# Reading an Interface: A Minibinder on a MobA-like NTP Transferase Domain

The target is a MobA-like NTP transferase domain-containing protein from Archaeoglobi.

Target sequence: MLTLLMCGGKGTRLGRGEKPLFEVCGMKLIDHSLLQYKDFDVIAITSPHTPATESYLAEKGVEVYRAAGKGYIEDYSEACRELAINEPVIVASADIVYIRDIAFDIVDAYMKTIKPALTVVMEGEPVGVNIIDSLLINTWQEEEIYSIEKDSVVNVNTVADVERAERLWTTMRKERGWQRD

Starting minibinder, 67 residues: RRRRRRRRRRLERMLEFILFMLYKLEKMEERAEENGGDDEELPEEIEEYKERFELYLEAYREAAEEA

Backbone model:
Amino acid sequence: MLTLLMCGGKGTRLGRGEKPLFEVCGMKLIDHSLLQYKDFDVIAITSPHTPATESYLAEKGVEVYRAAGKGYIEDYSEACRELAINEPVIVASADIVYIRDIAFDIVDAYMKTIKPALTVVMEGEPVGVNIIDSLLINTWQEEEIYSIEKDSVVNVNTVADVERAERLWTTMRKERGWQRD
Amino acid sequence: RRRRRRRRRRLERMLEFILFMLYKLEKMEERAEENGGDDEELPEEIEEYKERFELYLEAYREAAEEA
């Protein structure tokens, strides 16, 4: 499934610079997203607010579309129209640390429903990961609610979120196998 | 080359989803025949999904003609 990584926001709560380039768990936030979706076709959506992120992604060979920066929904809608995307797409915020892999699970859930959209929630709250039908982008889309296990992801907005991500990341790496440190 | 690879990948993804929708329609229609109308929502769900499927066929034909 095609994946749009939303990297165009003004996010400044963590300090100076572009949020997608902020390091958490030894990696840039955008690199956490690239890792999660490594088996997918990815287009990164940047804006006039994220020129350094765009340069970084271009150097990595990631396909980039520069949107107007008018808003989250407005920017992925623009990208779908301008790139002639007419298919189901994952739309994911670039400020997520993935403690557990979810990408194949959400695609599998989407393929089991007839609903054109899917929203990922954790403890009843949206996490900034959706599947939408770009063919129906100008119409209301009924959505499947897909719940992921507590602590599967961390949306990083504050220093407290960074600290939580660091703790969970360390614990998960110990559980997944031997240490390489 | 990048635009040609992107277009080919787009067409491949679209076709894969279209084939999946066809499979799913077949399974929904089989269930409707077996149930004898016990699921009142199923015929409407089939028609809505068929409409979406037809839109995808149109989008695919249009994308393929740009070659």

The structures here are computed, and so is every verdict on binding: each comes from predicted interface quality, not from a measured affinity.

## The M111 face and the L135 edge

Problem: Give me a call on F17→L + F20→M, two mutations in the binder's helix 1: keep, cut, or indifferent?

Solution: Cut; predicted binding worsens by a wide margin, and the starting design remains the current lead. There, F17 packs against the target's P88, Y110 and M111, while F20 rests on M111. The variant has no dependable modelled placement, so its new contacts cannot be read. Both replacements are still hydrophobic, but neither is aromatic, and lost ring surface is a plausible cause. The pair cannot say which position matters more.

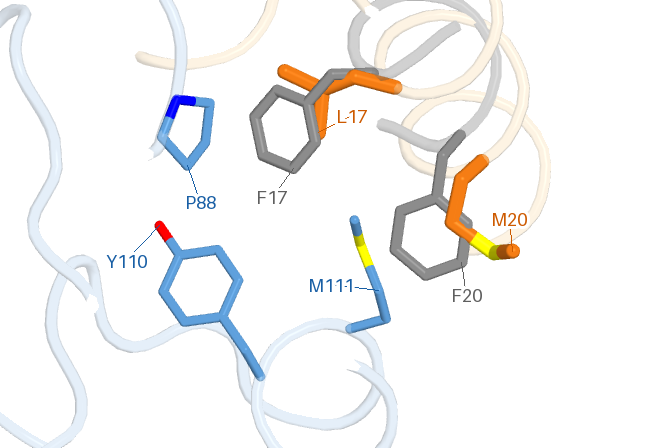
Close-up of F17→L + F20→M, with the old side chains in gray, the new ones in orange and the target's P88, Y110 and M111 in blue. Here and below, any dashes link polar atoms that lie close in one sampled model; the discussion ignores those that don't recur across predictions.

Problem: Weaker or stronger: the binder with L55→Y, in helix 2?

Solution: Much weaker, the model predicts, so L55 stays. In the lead, L55 only grazes the target's L135 and L136, whereas Y55 packs properly on L135. The losses appear elsewhere: R6 no longer packs on E63, R13 no longer packs on E87, and K24 drops its H-bond to the backbone of M111. There are gains too, with R13 reaching M1, R52 H-bonding to the backbone of I114, and Y56 touching N86. Perhaps the larger side chain disturbs its neighbours, but the contacts alone don't account for so large a drop.

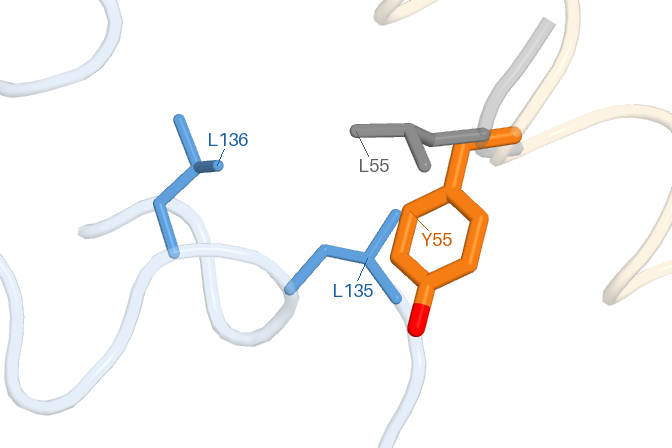
Close-up of L55→Y beside the target's L135 and L136.

## The A84 loop, the I114 loop and the acidic patch

Problem: True or false: R10→Y + K24→V, both in helix 1, would boost the binder's affinity for the target.

Solution: False; predicted affinity goes down, and steeply. The lead is unchanged. R10 H-bonds to the backbone of A84 and packs on that residue. K24 H-bonds to the backbone of M111, K112 and T113 and packs on I114. The variant yields no trustworthy pose to compare. Valine's side chain cannot form H-bonds, so losing K24's polar contacts is a likely part of the cost, though Y10's share is unknown.

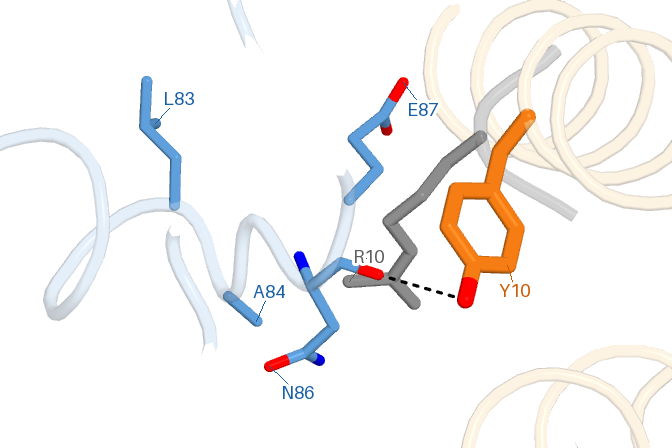
Close-up of R10→Y near the target's L83, A84, N86 and E87.

Problem: Any predicted binding penalty from K24→L + Y56→T, one mutation in each helix?

Solution: Yes, a large penalty, and neither mutation is adopted. K24 makes the backbone H-bonds just described. Y56, in helix 2, packs on the target's E87, P88, D133 and L135 and H-bonds to D133. The model cannot place this variant with confidence. Leucine has no H-bonding group in its side chain, and threonine is much smaller than tyrosine and has no ring. Either loss could hurt, and the pair doesn't separate them.

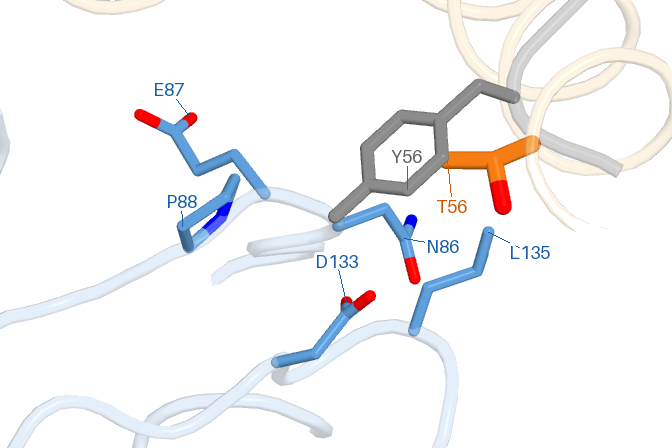
Close-up of Y56→T, with the variant laid onto the earlier design's pose, near the target's N86, E87, P88, D133 and L135.

Problem: I wonder if you could help me understand the effect of R13→M + R52→K on how well the binder recognises the target.

Solution: Recognition is predicted to suffer badly, and the lead holds. R13, in helix 1, packs on L2 and E87 and forms salt bridges with D41 and E87. R52, in helix 2, H-bonds to Y110, packs on P116 and forms a salt bridge with D133. No reliable pose emerges for the variant. Methionine is uncharged, so two acidic partners lose their match at position 13, which may explain much of the damage. Lysine keeps the charge at 52, but whether it is harmless there cannot be told from this pair.

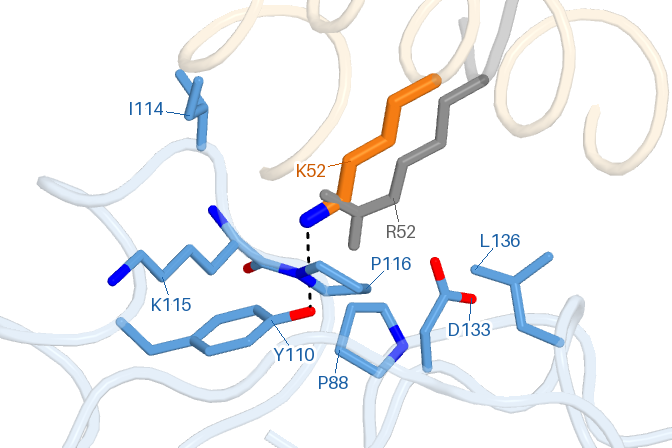
Close-up of R52→K near the target's P88, Y110, I114, K115, P116, D133 and L136.

## Facing D41 and D133

Problem: Is binding to the target enhanced by the R9→K + E48→T variant?

Solution: Yes, enhanced, by prediction. Both mutations are carried forward, and this variant becomes the current lead. In helix 1, R9 forms a salt bridge with D41, and K9 keeps it, as one positive charge replaces another. In helix 2, position 48 has no steady contact with the target before or after. The contacts therefore show why the change is tolerated, but not why it helps, and neither mutation can claim the gain.

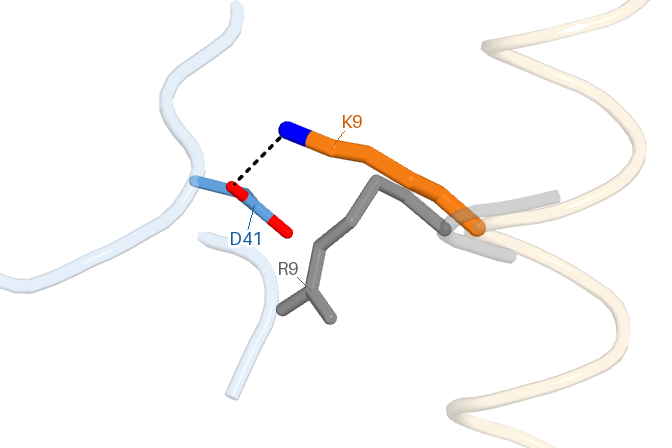
Close-up of R9→K beside the target's D41.

Problem: Give me a call on K9→L + R52→Y: keep, cut, or indifferent?

Solution: Cut; binding is predicted to be far worse. In the current lead, K9 forms its salt bridge with D41, while R52 H-bonds to Y110, packs on P116 and D133, and forms a salt bridge with D133. The modelled complex loses its definition, leaving no new contacts to inspect. Each mutation removes a positive charge that faces an acid, a reasonable suspect for the loss, but the two effects are not separated.

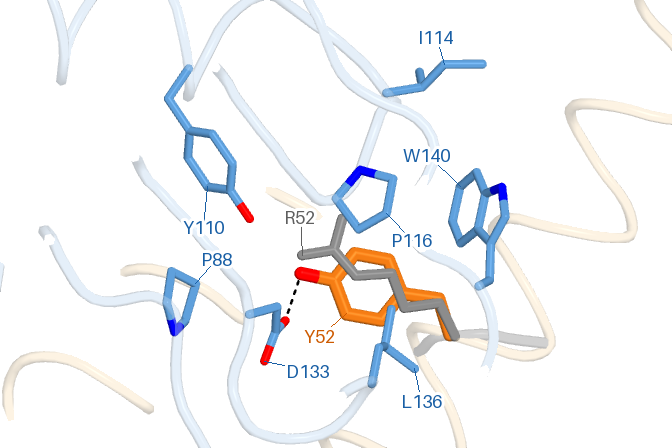
Close-up of R52→Y near the target's P88, Y110, I114, P116, D133, L136 and W140.

Problem: Weaker or stronger: the binder with R52→E?

Solution: Weaker, and by a large predicted margin, so R52 stays. This time the mutation stands alone, so the drop belongs to position 52. The arginine's contacts are those just listed: Y110, P116 and D133. Once more the variant has no pose firm enough to read. Glutamate reverses the charge, and a negative side chain near D133 would be expected to repel where arginine attracts.

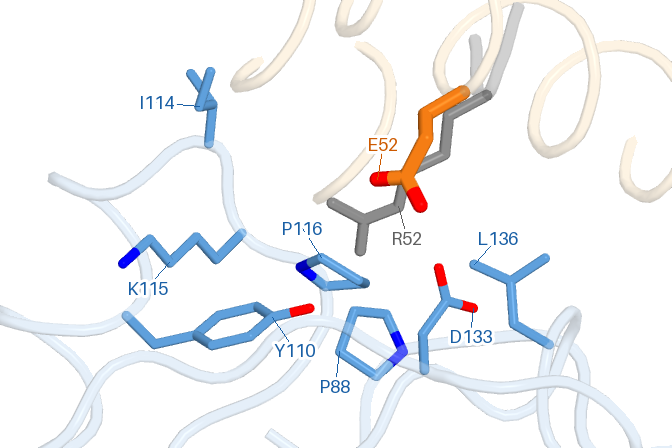
Close-up of R52→E near the target's P88, Y110, I114, K115, P116, D133 and L136.

## From P88 to E87

Problem: True or false: F17→T + L55→H would boost the binder's affinity for the target.

Solution: False; predicted affinity goes down sharply, and the lead is kept. F17 packs on P88, Y110 and M111, while L55 makes only slight contact with L135 and L136. The variant's placement is too uncertain to show what replaces them. Threonine is small and has no ring, so it could not cover the same hydrophobic surface. That is a fair inference for position 17, but histidine at 55 may also contribute.

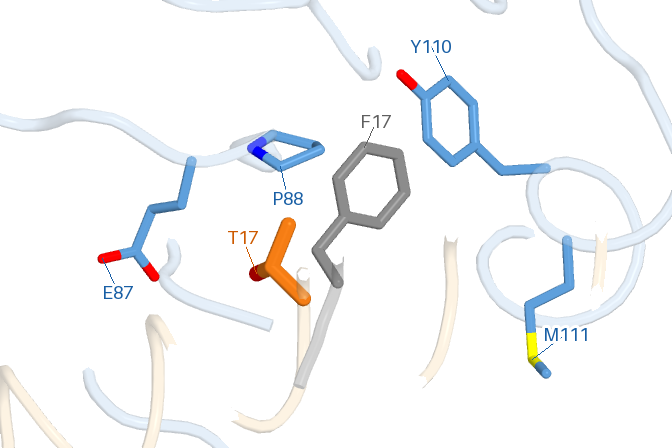
Close-up of F17→T near the target's E87, P88, Y110 and M111.

Problem: Any predicted binding penalty from R10→S, in helix 1?

Solution: None; it's a bonus. The mutation is carried forward, and the variant becomes the current lead. R10 H-bonds to the backbone of L83 and A84 and packs on A84. S10 gives up those contacts and H-bonds to E87 instead, while R52 additionally packs on L136. A small polar side chain seems to suit this spot, perhaps because of its new acidic partner, though the contacts give only a partial explanation.

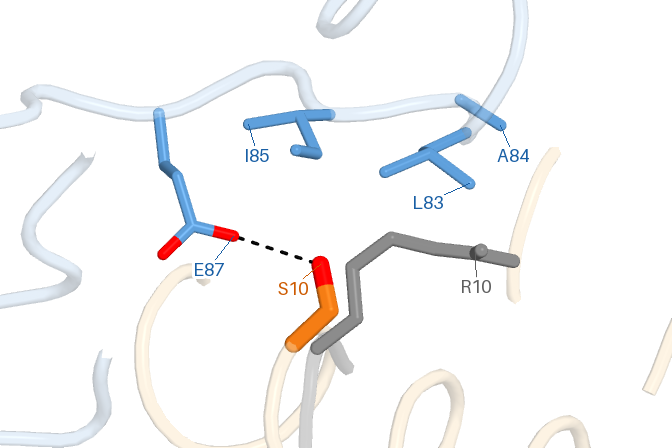
Close-up of R10→S near the target's L83, A84, I85 and E87.

## I114 and the outer positions

Problem: I wonder if you could help me understand the effect of E45→D, in helix 2, on how well the binder recognises the target.

Solution: Recognition looks essentially the same in the prediction, and the lead keeps E45. Glutamate packs on I114, and so does aspartate. The two share a charge and differ only slightly in length, which fits the flat result.

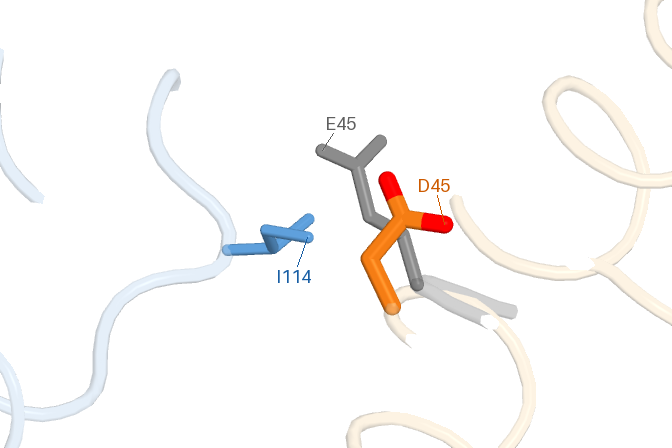
Close-up of E45→D beside the target's I114.

Problem: Is binding to the target enhanced by the R2→K + L57→V variant?

Solution: No, it is predicted to be essentially unaltered, and neither mutation is adopted. R2, near the start of helix 1, has only a marginal contact with E63, and K2 has no steady one. Position 57, in helix 2, has no lasting contact with either residue. Conservative swaps at places that do so little at the interface would be expected to change little.

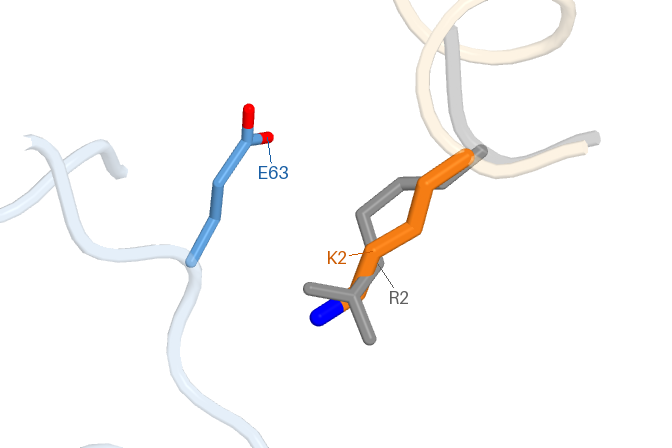
Close-up of R2→K near the target's E63.

Problem: Give me a call on K24→I + E58→Q: keep, cut, or indifferent?

Solution: Cut; predicted binding worsens, plainly though not drastically. In the current lead, K24 H-bonds to the backbone of M111 and K112 and packs on I114. I24 has only a faint contact with I114. Position 58, in helix 2, has no steady contact before or after, and K9 loses its salt bridge with D41. Isoleucine's side chain cannot form H-bonds, so the missing polar contacts are the likeliest cause, although E58→Q came along too.

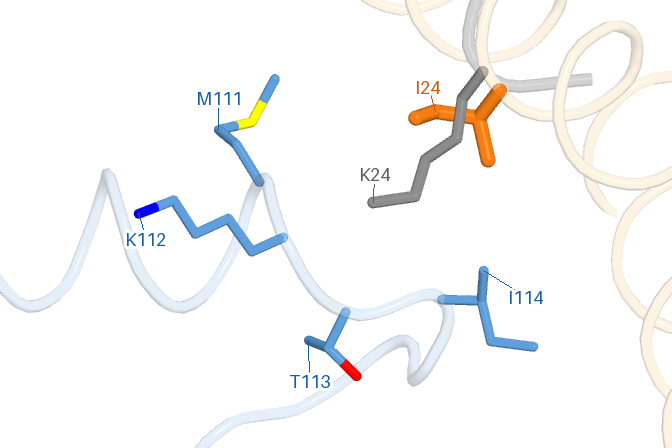
Close-up of K24→I near the target's M111, K112, T113 and I114.

## Between the I114 loop and D133

Problem: Weaker or stronger: the binder with E45→F + R52→Y, both in helix 2?

Solution: Much weaker, by prediction, and the lead stands. E45 packs on I114. R52 H-bonds to Y110, packs on P116, D133 and L136, and forms a salt bridge with D133. The model offers no settled arrangement for the variant. Tyrosine carries no positive charge to pair with D133, a probable source of trouble, but phenylalanine's part at 45 remains open.

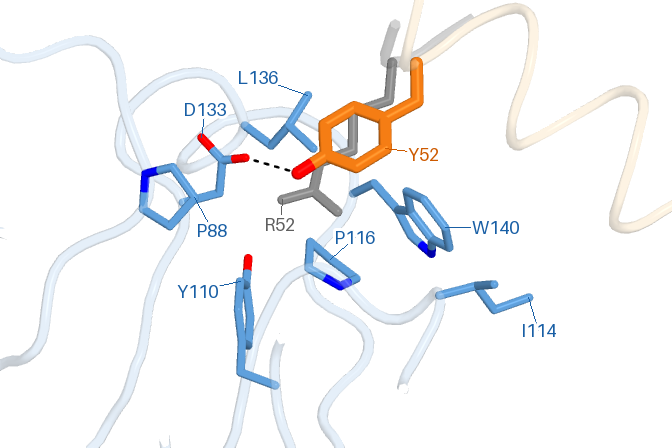
Close-up of R52→Y near the target's P88, Y110, I114, P116, D133, L136 and W140.

Problem: True or false: K24→F + Y56→T would boost the binder's affinity for the target.

Solution: False; affinity is predicted to go down by a large amount, so both originals stay. F24 packs on T113 and I114 but loses the lysine's H-bonds to the backbone of M111 and K112. T56 still packs on L135, but not on E87, P88 or D133, and its H-bond to D133 is gone. F17 also stops packing on Y110. New packing by M14 on N86 and A59 on L135 doesn't make up for this. The likely reason is lost polar contact at both positions, in unknown proportion.

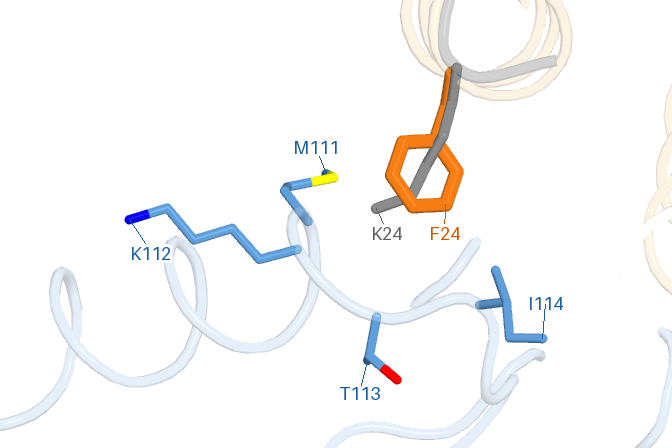
Close-up of K24→F near the target's M111, K112, T113 and I114.

Problem: Any predicted binding penalty from F20→N, in helix 1?

Solution: None, and no bonus either; the lead keeps F20. Phenylalanine packs on M111. Asparagine does too, and adds an H-bond to that residue's backbone. Nearby, R52 gains an H-bond to the backbone of I114, while K24 loses the one to K112. The new polar contacts may offset the lost ring.

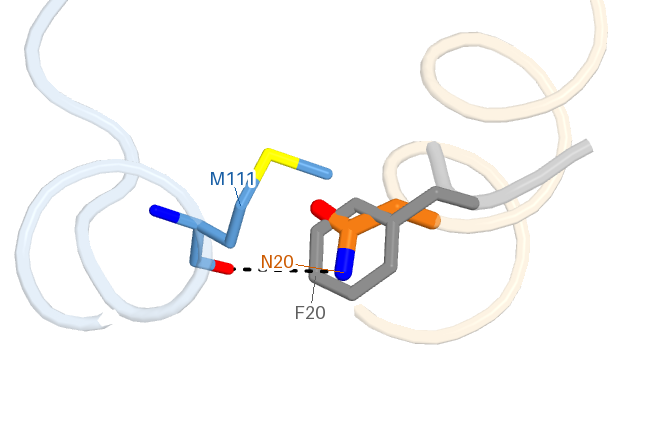
Close-up of F20→N beside the target's M111.

Problem: I wonder if you could help me understand the effect of K24→I, on its own, on how well the binder recognises the target.

Solution: Recognition is predicted to suffer, by a plain margin, and K24 stays. With no companion mutation, the loss belongs to this position. I24 barely meets I114 and has none of the lysine's H-bonds to the backbone of M111 and K112. K9 loses its salt bridge with D41, while R6 gains one there and packs on I43. As D41 still has a charged partner, the lost H-bonds at 24 look like the better explanation.

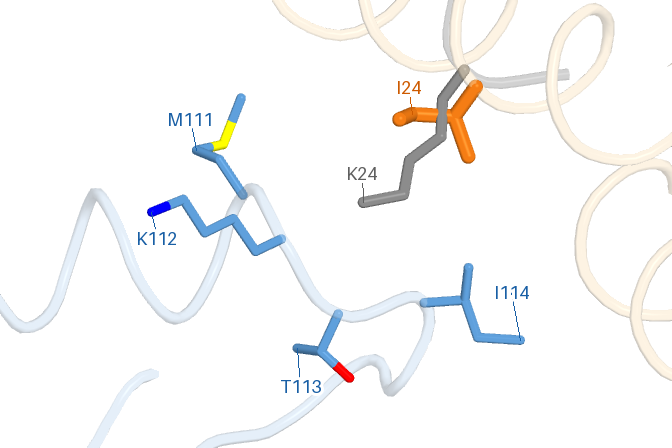
Close-up of K24→I, made alone, near the target's M111, K112, T113 and I114.

Problem: Is binding to the target enhanced by the K24→I + A63→L variant?

Solution: No, it is predicted to be diminished, again plainly, and the lead is unchanged. I24 shows the same faint touch on I114 and the same missing H-bonds. Position 63, in helix 2, has no steady contact as alanine or as leucine. M14 gains packing on N86, without evident benefit. The result matches K24→I alone, so A63→L offers no visible rescue.

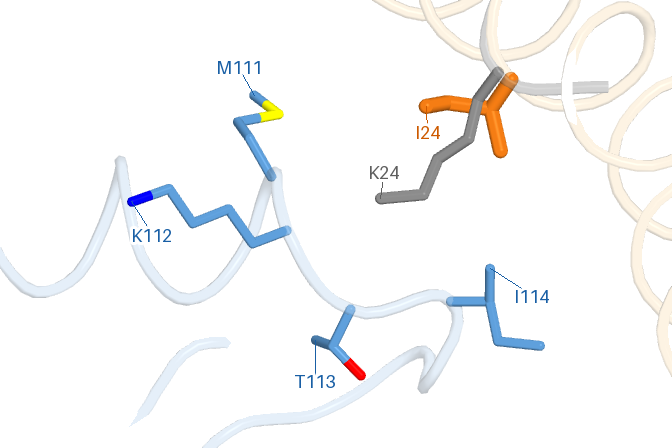
Close-up of K24→I, from the variant that also carries A63→L, near the target's M111, K112, T113 and I114.

## What this target wants from a binder

The best design overall is the starting binder with R9→K, E48→T and R10→S. It is predicted to be far better than the start, with a confidently modelled interface.

Final design: RRRRRRRRKSLERMLEFILFMLYKLEKMEERAEENGGDDEELPEEIETYKERFELYLEAYREAAEEA

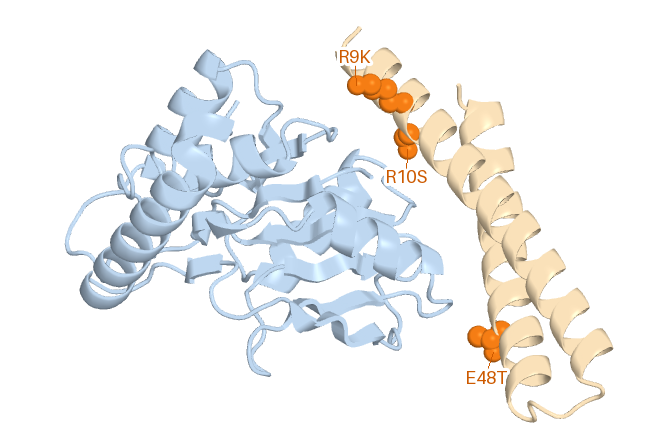
The whole final complex, with the target in pale blue, the binder in pale orange and the side chains that differ from the start as orange spheres.

The predictions favor positive charge opposite the target's acids. R52, which meets D133, Y110, P116 and L136, is the clearest case: glutamate alone is very costly, and lysine or tyrosine fares badly in pairs. R13, facing D41 and E87, probably needs its charge too, though it was changed only alongside R52. At position 9, lysine serves well against D41, and leucine appears only in a failing pair.

At position 24, they favor a long side chain that can H-bond to the backbone of the M111–K112 stretch. Every hydrophobic replacement comes out worse, and isoleucine does so alone. Y56, with its ring and its H-bond to D133, looks valuable, but was tested only together with changes at K24.

Against P88, Y110 and M111, an aromatic residue at 17 seems best, though both of its replacements came in pairs. F20 is more forgiving, since asparagine matches it. Position 10 favors small, polar serine near E87. E45 accepts aspartate beside I114. L55 is best left alone: tyrosine there is very costly, for reasons the contacts don't make clear.

What to avoid, then, is a negative charge at 52, a purely hydrophobic side chain at 24 and added bulk at 55. M28 and Y49 also pack on I114, but neither was varied, so their importance remains an open question.